# Reshaping an antibody against a Porphyromonas Txe/YoeB toxin

A glutamate in a short, acidic loop marks this site on a Txe/YoeB family addiction module toxin from Porphyromonas. The strands beside it offer leucine and isoleucine side chains among charged neighbours. The binder is an antibody Fv, numbered sequentially along each chain.

Target: MSYKILFTKRADREYKDLQRSGMKSVVAKATRLLLEMKDTPRKGGGKPEILRHYLGKEVWSRRLDKKNRMVYEIRDGEIIVLVLSVTGHYDDK

Starting antibody: VH: QVQLQQSGAELSKPGASVKMSCKASGYTFTDFIMHWIKQRPGQGLEWIGYIRPYSGFTEYNQNFKDKATLTADKSSSTAYMELSSLTSEDSAVYYCARRARGFNYWGQGTTLTVSS VL: DIQLTQSPSSLAVSAGDNVTMSCKSSQSVLDEDVEINFLAWYQQKPGQSPKLLIYWASNRYSGVPDRFTGSGSGTDFTLTISRVQVEDLAIYYCHQAYSGHTFGGGTKLEIK

The predicted pose of the binder on its target:
Amino acid sequence: MSYKILFTKRADREYKDLQRSGMKSVVAKATRLLLEMKDTPRKGGGKPEILRHYLGKEVWSRRLDKKNRMVYEIRDGEIIVLVLSVTGHYDDK
Amino acid sequence: QVQLQQSGAELSKPGASVKMSCKASGYTFTDFIMHWIKQRPGQGLEWIGYIRPYSGFTEYNQNFKDKATLTADKSSSTAYMELSSLTSEDSAVYYCARRARGFNYWGQGTTLTVSS
Amino acid sequence: DIQLTQSPSSLAVSAGDNVTMSCKSSQSVLDEDVEINFLAWYQQKPGQSPKLLIYWASNRYSGVPDRFTGSGSGTDFTLTISRVQVEDLAIYYCHQAYSGHTFGGGTKLEIK
Repeated sequence: MSYKILFTKRADREYKDLQRSGMKSVVAKATRLLLEMKDTPRKGGGKPEILRHYLGKEVWSRRLDKKNRMVYEIRDGEIIVLVLSVTGHYDDK
Repeated sequence: QVQLQQSGAELSKPGASVKMSCKASGYTFTDFIMHWIKQRPGQGLEWIGYIRPYSGFTEYNQNFKDKATLTADKSSSTAYMELSSLTSEDSAVYYCARRARGFNYWGQGTTLTVSS
Repeated sequence: DIQLTQSPSSLAVSAGDNVTMSCKSSQSVLDEDVEINFLAWYQQKPGQSPKLLIYWASNRYSGVPDRFTGSGSGTDFTLTISRVQVEDLAIYYCHQAYSGHTFGGGTKLEIK
């Protein structure tokens, strides 16, 4: 069953900012990882790692490059991947 | 092809405990959350809690935190619910249900009767 | 906790009629982060387990006839059954998954 990929307002803005930055290779990787997460949200490129300080939520990260990560929540009950952040350092706020 | 086969009807005394099972087939057991739901005649449906089989993580309705214990055995693809300190209020049909954008598959239900 | 109030509690109609039933939540079930209403509808025929009809307020589950339609957002939701058939005799429950899990009290549909 394929996951639906959704973005928070923050993540959507960050992804658009990334696209406008001219960082074509980072954007291309983000797009490829988003497609992979439809079927394998816990496995694949970008070294998927679970983040433990999100109590009650299943949150992961994948690397886009040395400085940029994608942070996302998996909601298995809804078969949703919710992208929380696309830029730089993830933030538990 | 997805099936949730629940254990048979239970007759129990007040104060006892009962453990019922839900065996999953036709899908990868650890990929989906298993929920438990209570139905008393005339009272509709009441959510008990869920378990994530791959990790054993559970969440309970606050009304059931001291009543129900959910476990899972990955090797047998079976979820379990134990009900403790039984009273007549626990007499009901209990369903297991797999969640995927809704409770898309349900077991046939286990009827529990608690009588003195 | 989010309470769901269904109305009417019961109704009886003739085969071929269109019916509408309501589910009202005490708080919004619209998750604004994903723009999804986490509200579902279930059908329970006599002696059977519930069956999923509608998820996310308006998405029909696989194999559900197109005469079943879910609509609404936030706090007010509707299930409509067009051209009701004899096999639609059931109790219909709404359910929310926005905060915990809550079911409505049900609407019993009878066919005259």

Every structure and binding change here comes from a computer model, not from the bench. Each trial applies swaps to the current lead, initially the starting antibody.

## Heavy-chain R99F and G102L, light-chain A97P

Heavy-chain R99 rests against target G77 and forms a salt bridge with that glutamate, E78. Heavy-chain G102 grazes G77, and light-chain A97 grazes E78.

The variant's predicted binding falls far short of the current lead's. The model cannot place it reliably, so its contacts are unknown. Losing the charge partner for E78 or crowding the loop could be responsible.

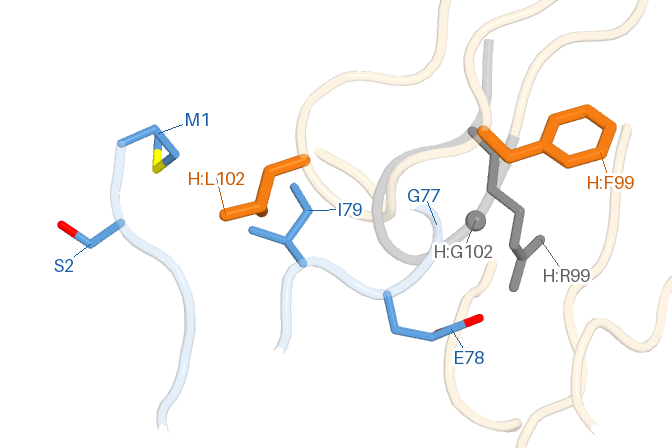
Heavy-chain R99F and G102L near target G77, E78 and I79, with old side chains gray, new ones orange and target residues blue. Throughout, dashed lines are the polar contacts of just the one model drawn; a bond that most other predictions lack is treated as absent in the text.

## Heavy-chain R52S and R101D

Heavy-chain R52 forms salt bridges with target E58 and D76, though it sits near positive R42. Heavy-chain R101 lies along target E78 and I79 and hydrogen-bonds to the backbone from G77 to I79.

Under these swaps, predicted binding is much worse, and no dependable placement emerges. Trading away arginines and adding an acid probably suits this negative loop poorly.

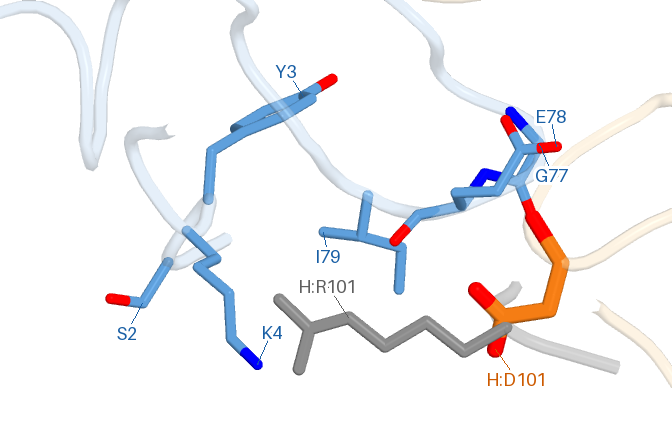
Heavy-chain R101D beside target G77, E78 and I79.

## Heavy-chain D31L, light-chain V34W

Heavy-chain D31 has no lasting contact, while light-chain V34 nestles against target L6 and L82.

In terms of predicted binding, the pair is a long step backward. The complex is again too uncertain to read. Tryptophan may be too bulky for valine's place, though the heavy-chain swap could also contribute.

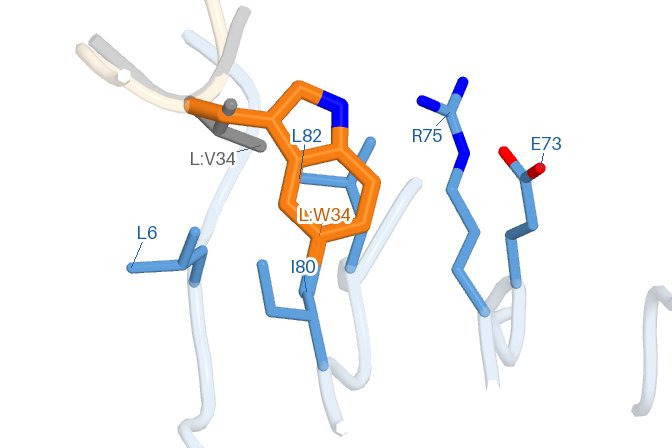
Light-chain V34W with target L6, I80 and L82.

## Light-chain D33E, A97S and Y98V

On the light chain, D33 only brushes target F7, T8 and L82, A97 brushes E78, and Y98 has no consistent partner.

The modelled hold on the target tightens, and this variant becomes the current lead. E33 forms a salt bridge with target R75 and leans on T8 and L82, despite approaching negative E73. S97 hydrogen-bonds to target E78, while V98 stays out of contact. Glutamate's extra reach and serine's hydroxyl both plausibly help.

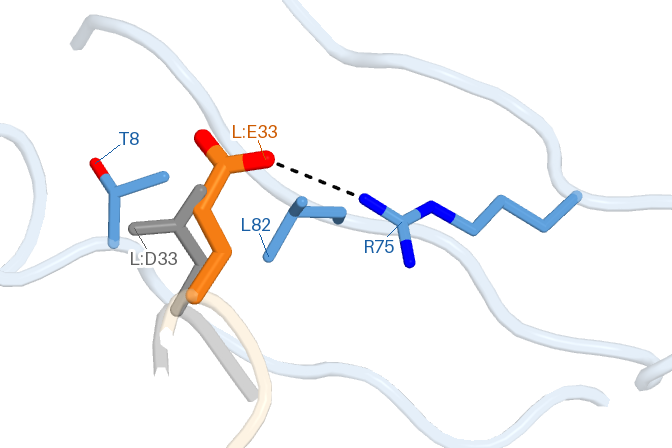
Light-chain D33E with target T8, R75 and L82.

## Heavy-chain F32Y and I33E

Heavy-chain F32 skims target I79, and heavy-chain I33 sits against target D76.

The antibody with both swaps is a stronger predicted hit and takes over as the current lead. Y32 settles against target I79 and hydrogen-bonds to the backbone of M1, whereas E33 only skims G77. The tyrosine hydroxyl is the likelier source of the gain, but neither swap is tested alone.

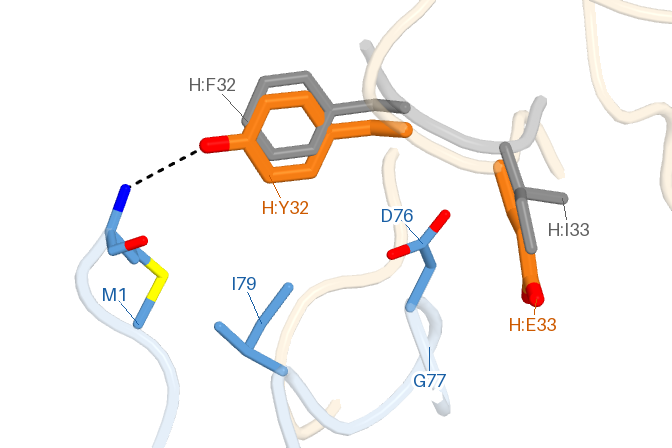
Heavy-chain F32Y and I33E with target M1, D76, G77 and I79.

## Heavy-chain R99K, light-chain S99N

Heavy-chain R99 still meets target G77 and pairs with E78. Light-chain S99 makes no regular contact.

This variant's predicted binding parallels the current lead's, and the swaps are not kept. K99 preserves the salt bridge, and both it and heavy-chain E33 hydrogen-bond to the target's G77 backbone. Light-chain N99 finds no partner. Either positive side chain seems to serve at heavy-chain 99.

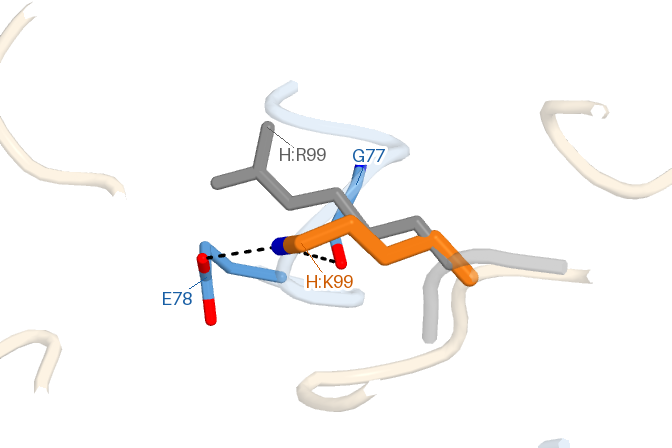
Heavy-chain R99K beside target G77 and E78.

## Heavy-chain R101N, light-chain V34D and F38Y

Heavy-chain R101 now touches target M1 and the S2 backbone as well as G77 through I79. Light-chain V34 covers target L6 and L82, and light-chain F38 lies against E78 and I80.

With these swaps, computed binding is far weaker, and the model reaches no trustworthy arrangement. Shortening the arginine and putting a charge against leucines are both plausible costs. The tyrosine's effect cannot be separated.

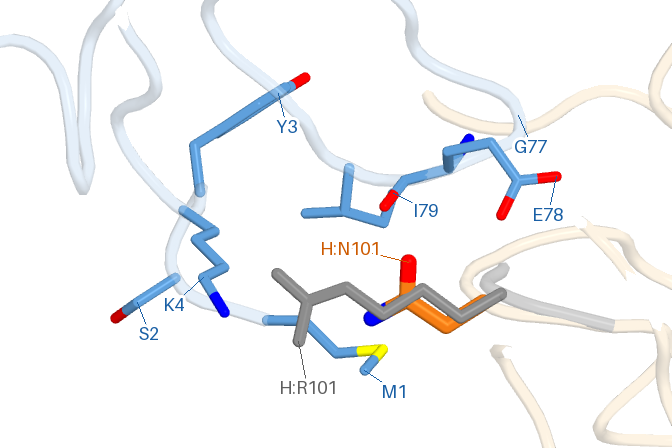
Heavy-chain R101N, laid onto the earlier design's pose, with target M1, S2 and G77 through I79.

## Heavy-chain D31R and R101N, light-chain E35R

Heavy-chain D31 lightly touches target D76, heavy-chain R101 links the target's N-terminus and acidic loop, and light-chain E35 grazes target K9.

For predicted binding, this is a major setback. R31 hydrogen-bonds to target Y3, but R35 faces the like charge of K9. N101 stays against the loop yet loses target M1 and the hydrogen bonds to the S2, E78 and I79 backbone. Light-chain W56 and S97 lose their bonds to E78, as does heavy-chain Y32 to M1. Asparagine appears too short to maintain this network.

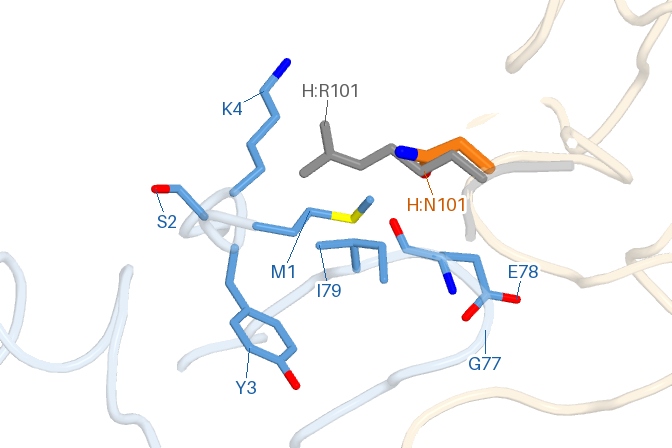
Heavy-chain R101N with target M1, S2, E78 and I79.

## Heavy-chain E33D, light-chain F38N and S97R

Heavy-chain E33 skims target G77. Light-chain F38 contacts target E78 and I80, and light-chain S97 hydrogen-bonds to E78.

The computed grip becomes much looser. D33 sits near the like charge of target D76. N38 hydrogen-bonds to E78 but gives up I80, and R97 hardly reaches E78 despite its opposite charge. Heavy-chain Y54 gains contact with target R42, which apparently cannot offset the repulsion and lost ring.

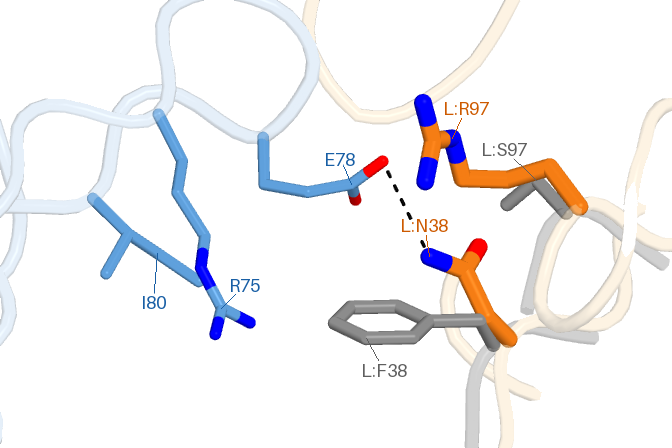
Light-chain F38N and S97R with target R75, E78 and I80.

## Heavy-chain D31N, light-chain D31Y and V34E

Heavy-chain D31 brushes target D76. Light-chain D31 forms a salt bridge with target R75, and light-chain V34 sits on L6 and L82.

The result is a far weaker predicted hit. N31 has no stable contact, Y31 lies against target R75, I80 and L82, and E34 keeps only L6. The antibody shifts, making some new contacts but pulling heavy-chain Y32 off I79 and breaking its bond to M1. The lost salt bridge and a charge beside leucine probably both hurt.

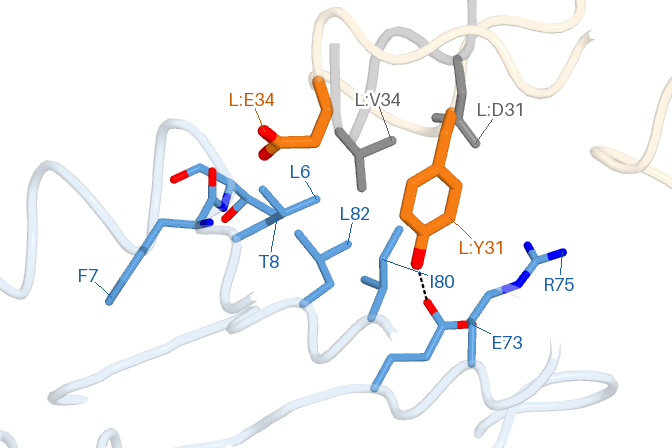
Light-chain D31Y and V34E with target L6, R75, I80 and L82.

## Light-chain I36F, W56H and S97W

On the light chain, I36 grazes target L6 and I80, and W56 covers K4 and I80. Both W56 and S97 hydrogen-bond to target E78.

This variant greatly underperforms the current lead in predicted binding. H56 and W97 still bond to E78, but histidine leaves K4 and I80 uncovered, and F36 makes only glancing contact. The antibody moves, pairing heavy-chain D31 with target R42 while heavy-chain Y32 and R101 lose their links to M1. Keeping the E78 bonds seems insufficient when the surrounding shape changes.

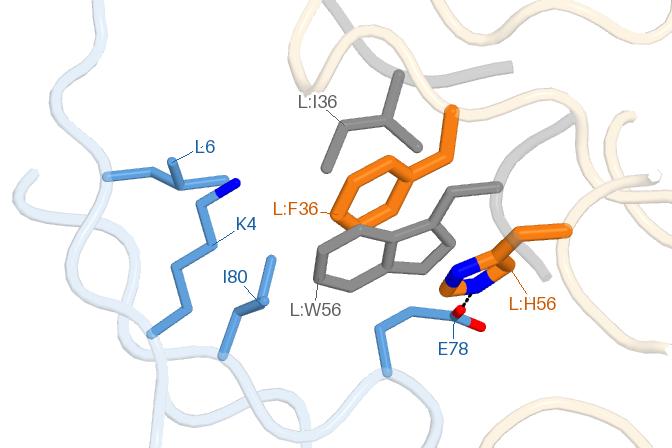
Light-chain W56H and I36F with target K4, L6, E78 and I80.

## Heavy-chain R101K, light-chain E35Q

Heavy-chain R101 bonds to the target backbone at S2 and G77 through I79, and touches M1. Light-chain E35 just reaches target K9.

Under this pair, binding is predicted to be much worse. K101 keeps the main-chain bond to G77 and stays against E78 and I79, but the other links disappear. Q35 has no firm contact. Since E35 touched so little, the likelier cause is losing arginine's branched guanidinium, which can donate hydrogen bonds in several directions.

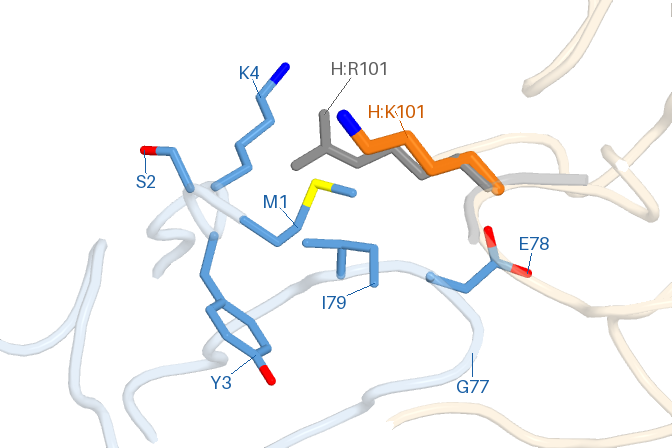
Heavy-chain R101K with target M1, S2 and G77 through I79.

## Heavy-chain E33Q, light-chain H101Y

Heavy-chain E33 makes slight contact with target G77, and light-chain H101 has no steady partner.

In terms of predicted binding, the pair is an improvement and becomes the current lead. Q33 rests against target D76 and hydrogen-bonds to it, while heavy-chain R52 and Y54 gain close contact with D76 and R42, respectively. Y101 remains out of contact. Replacing an acid with a neutral hydrogen-bond donor beside D76 probably explains the gain, though the tyrosine could act indirectly.

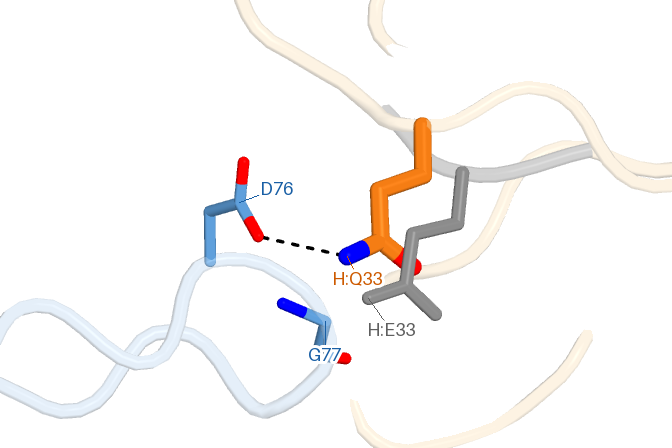
Heavy-chain E33Q beside target D76 and G77.

## Heavy-chain R52T, light-chain D31Y

Heavy-chain R52 forms a salt bridge with target D76, and light-chain D31 forms one with target R75.

The predicted hold loosens sharply. T52 scarcely reaches D76, and Y31 rests on target L82 instead. Heavy-chain Q33 and Y32 also lose their hydrogen bonds to D76 and M1. Removing charge pairs from both chains likely unsettles their neighbours.

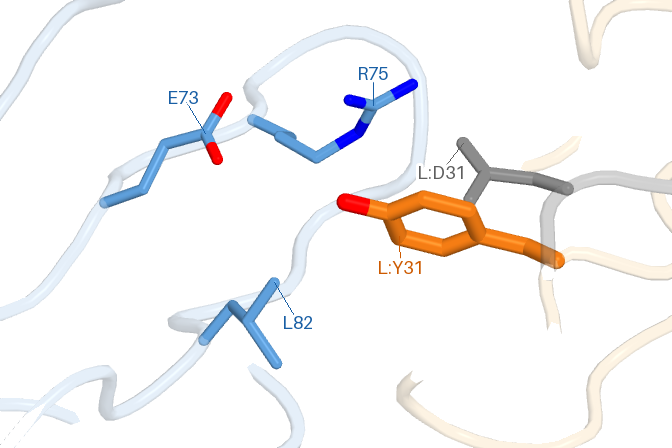
Light-chain D31Y with target E73, R75 and L82.

## Heavy-chain R52N, light-chain F38H

Heavy-chain R52 pairs with target D76, while light-chain F38 spans target E78 and I80.

This antibody is a weaker predicted hit than the current lead. N52 hydrogen-bonds to D76 and H38 to E78, but the salt bridge, the I80 contact and heavy-chain Q33's bond to D76 are gone. The new polar contacts seem only partial substitutes.

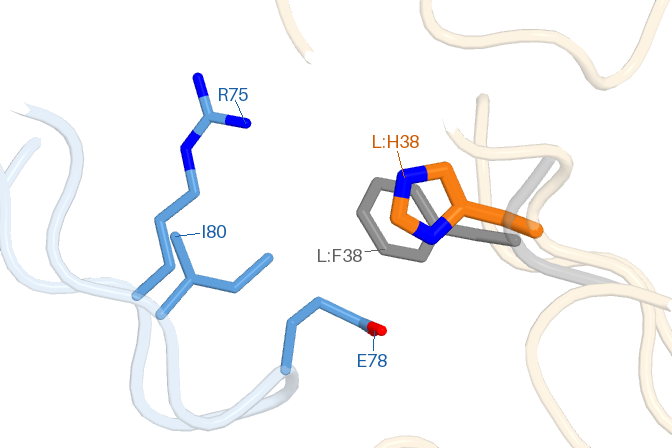
Light-chain F38H with target R75, E78 and I80.

## The resulting antibody

The best design carries heavy-chain F32Y and I33Q (by way of glutamate) with light-chain D33E, A97S, Y98V and H101Y. It is predicted to bind far better than the start, with a confidently modelled interface.

Final antibody: VH: QVQLQQSGAELSKPGASVKMSCKASGYTFTDYQMHWIKQRPGQGLEWIGYIRPYSGFTEYNQNFKDKATLTADKSSSTAYMELSSLTSEDSAVYYCARRARGFNYWGQGTTLTVSS VL: DIQLTQSPSSLAVSAGDNVTMSCKSSQSVLDEEVEINFLAWYQQKPGQSPKLLIYWASNRYSGVPDRFTGSGSGTDFTLTISRVQVEDLAIYYCHQSVSGYTFGGGTKLEIK

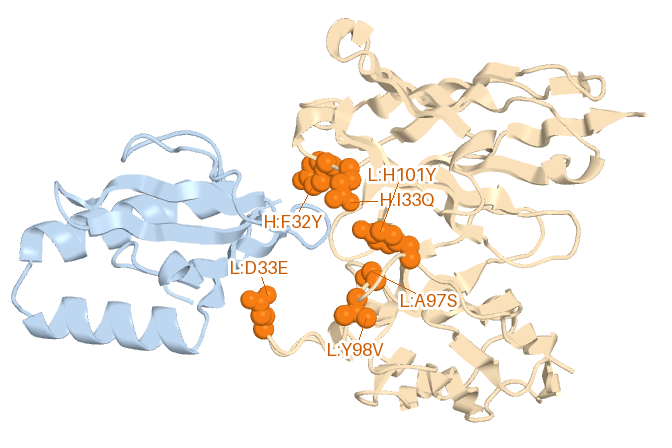
The whole final complex, with the target pale blue, the antibody pale orange and side chains that differ from the start as orange spheres.

## What this target wants

Because the swaps come in groups, preferences at single positions are inferences. Around the target's D76–E78 loop, the predictions favor positive charges and hydrogen-bond donors. On the heavy chain, that means arginine at 52 and glutamine at 33 for D76, and arginine or lysine at 99 for E78. Heavy-chain 101 appears to need arginine specifically, tying the loop to the target's N-terminus alongside heavy-chain Y32.

On the light chain, the predictions favor the acids D31 and E33 facing target R75, and a small donor, S97, beside E78. Compact V34 suits target L6 and L82, while the rings of F38 and W56 cover I80.

They disfavor replacing heavy-chain R52 or R101, placing bulk or charge at light-chain 34, enlarging light-chain 97, and trading the light chain's aromatic cover for smaller polar groups.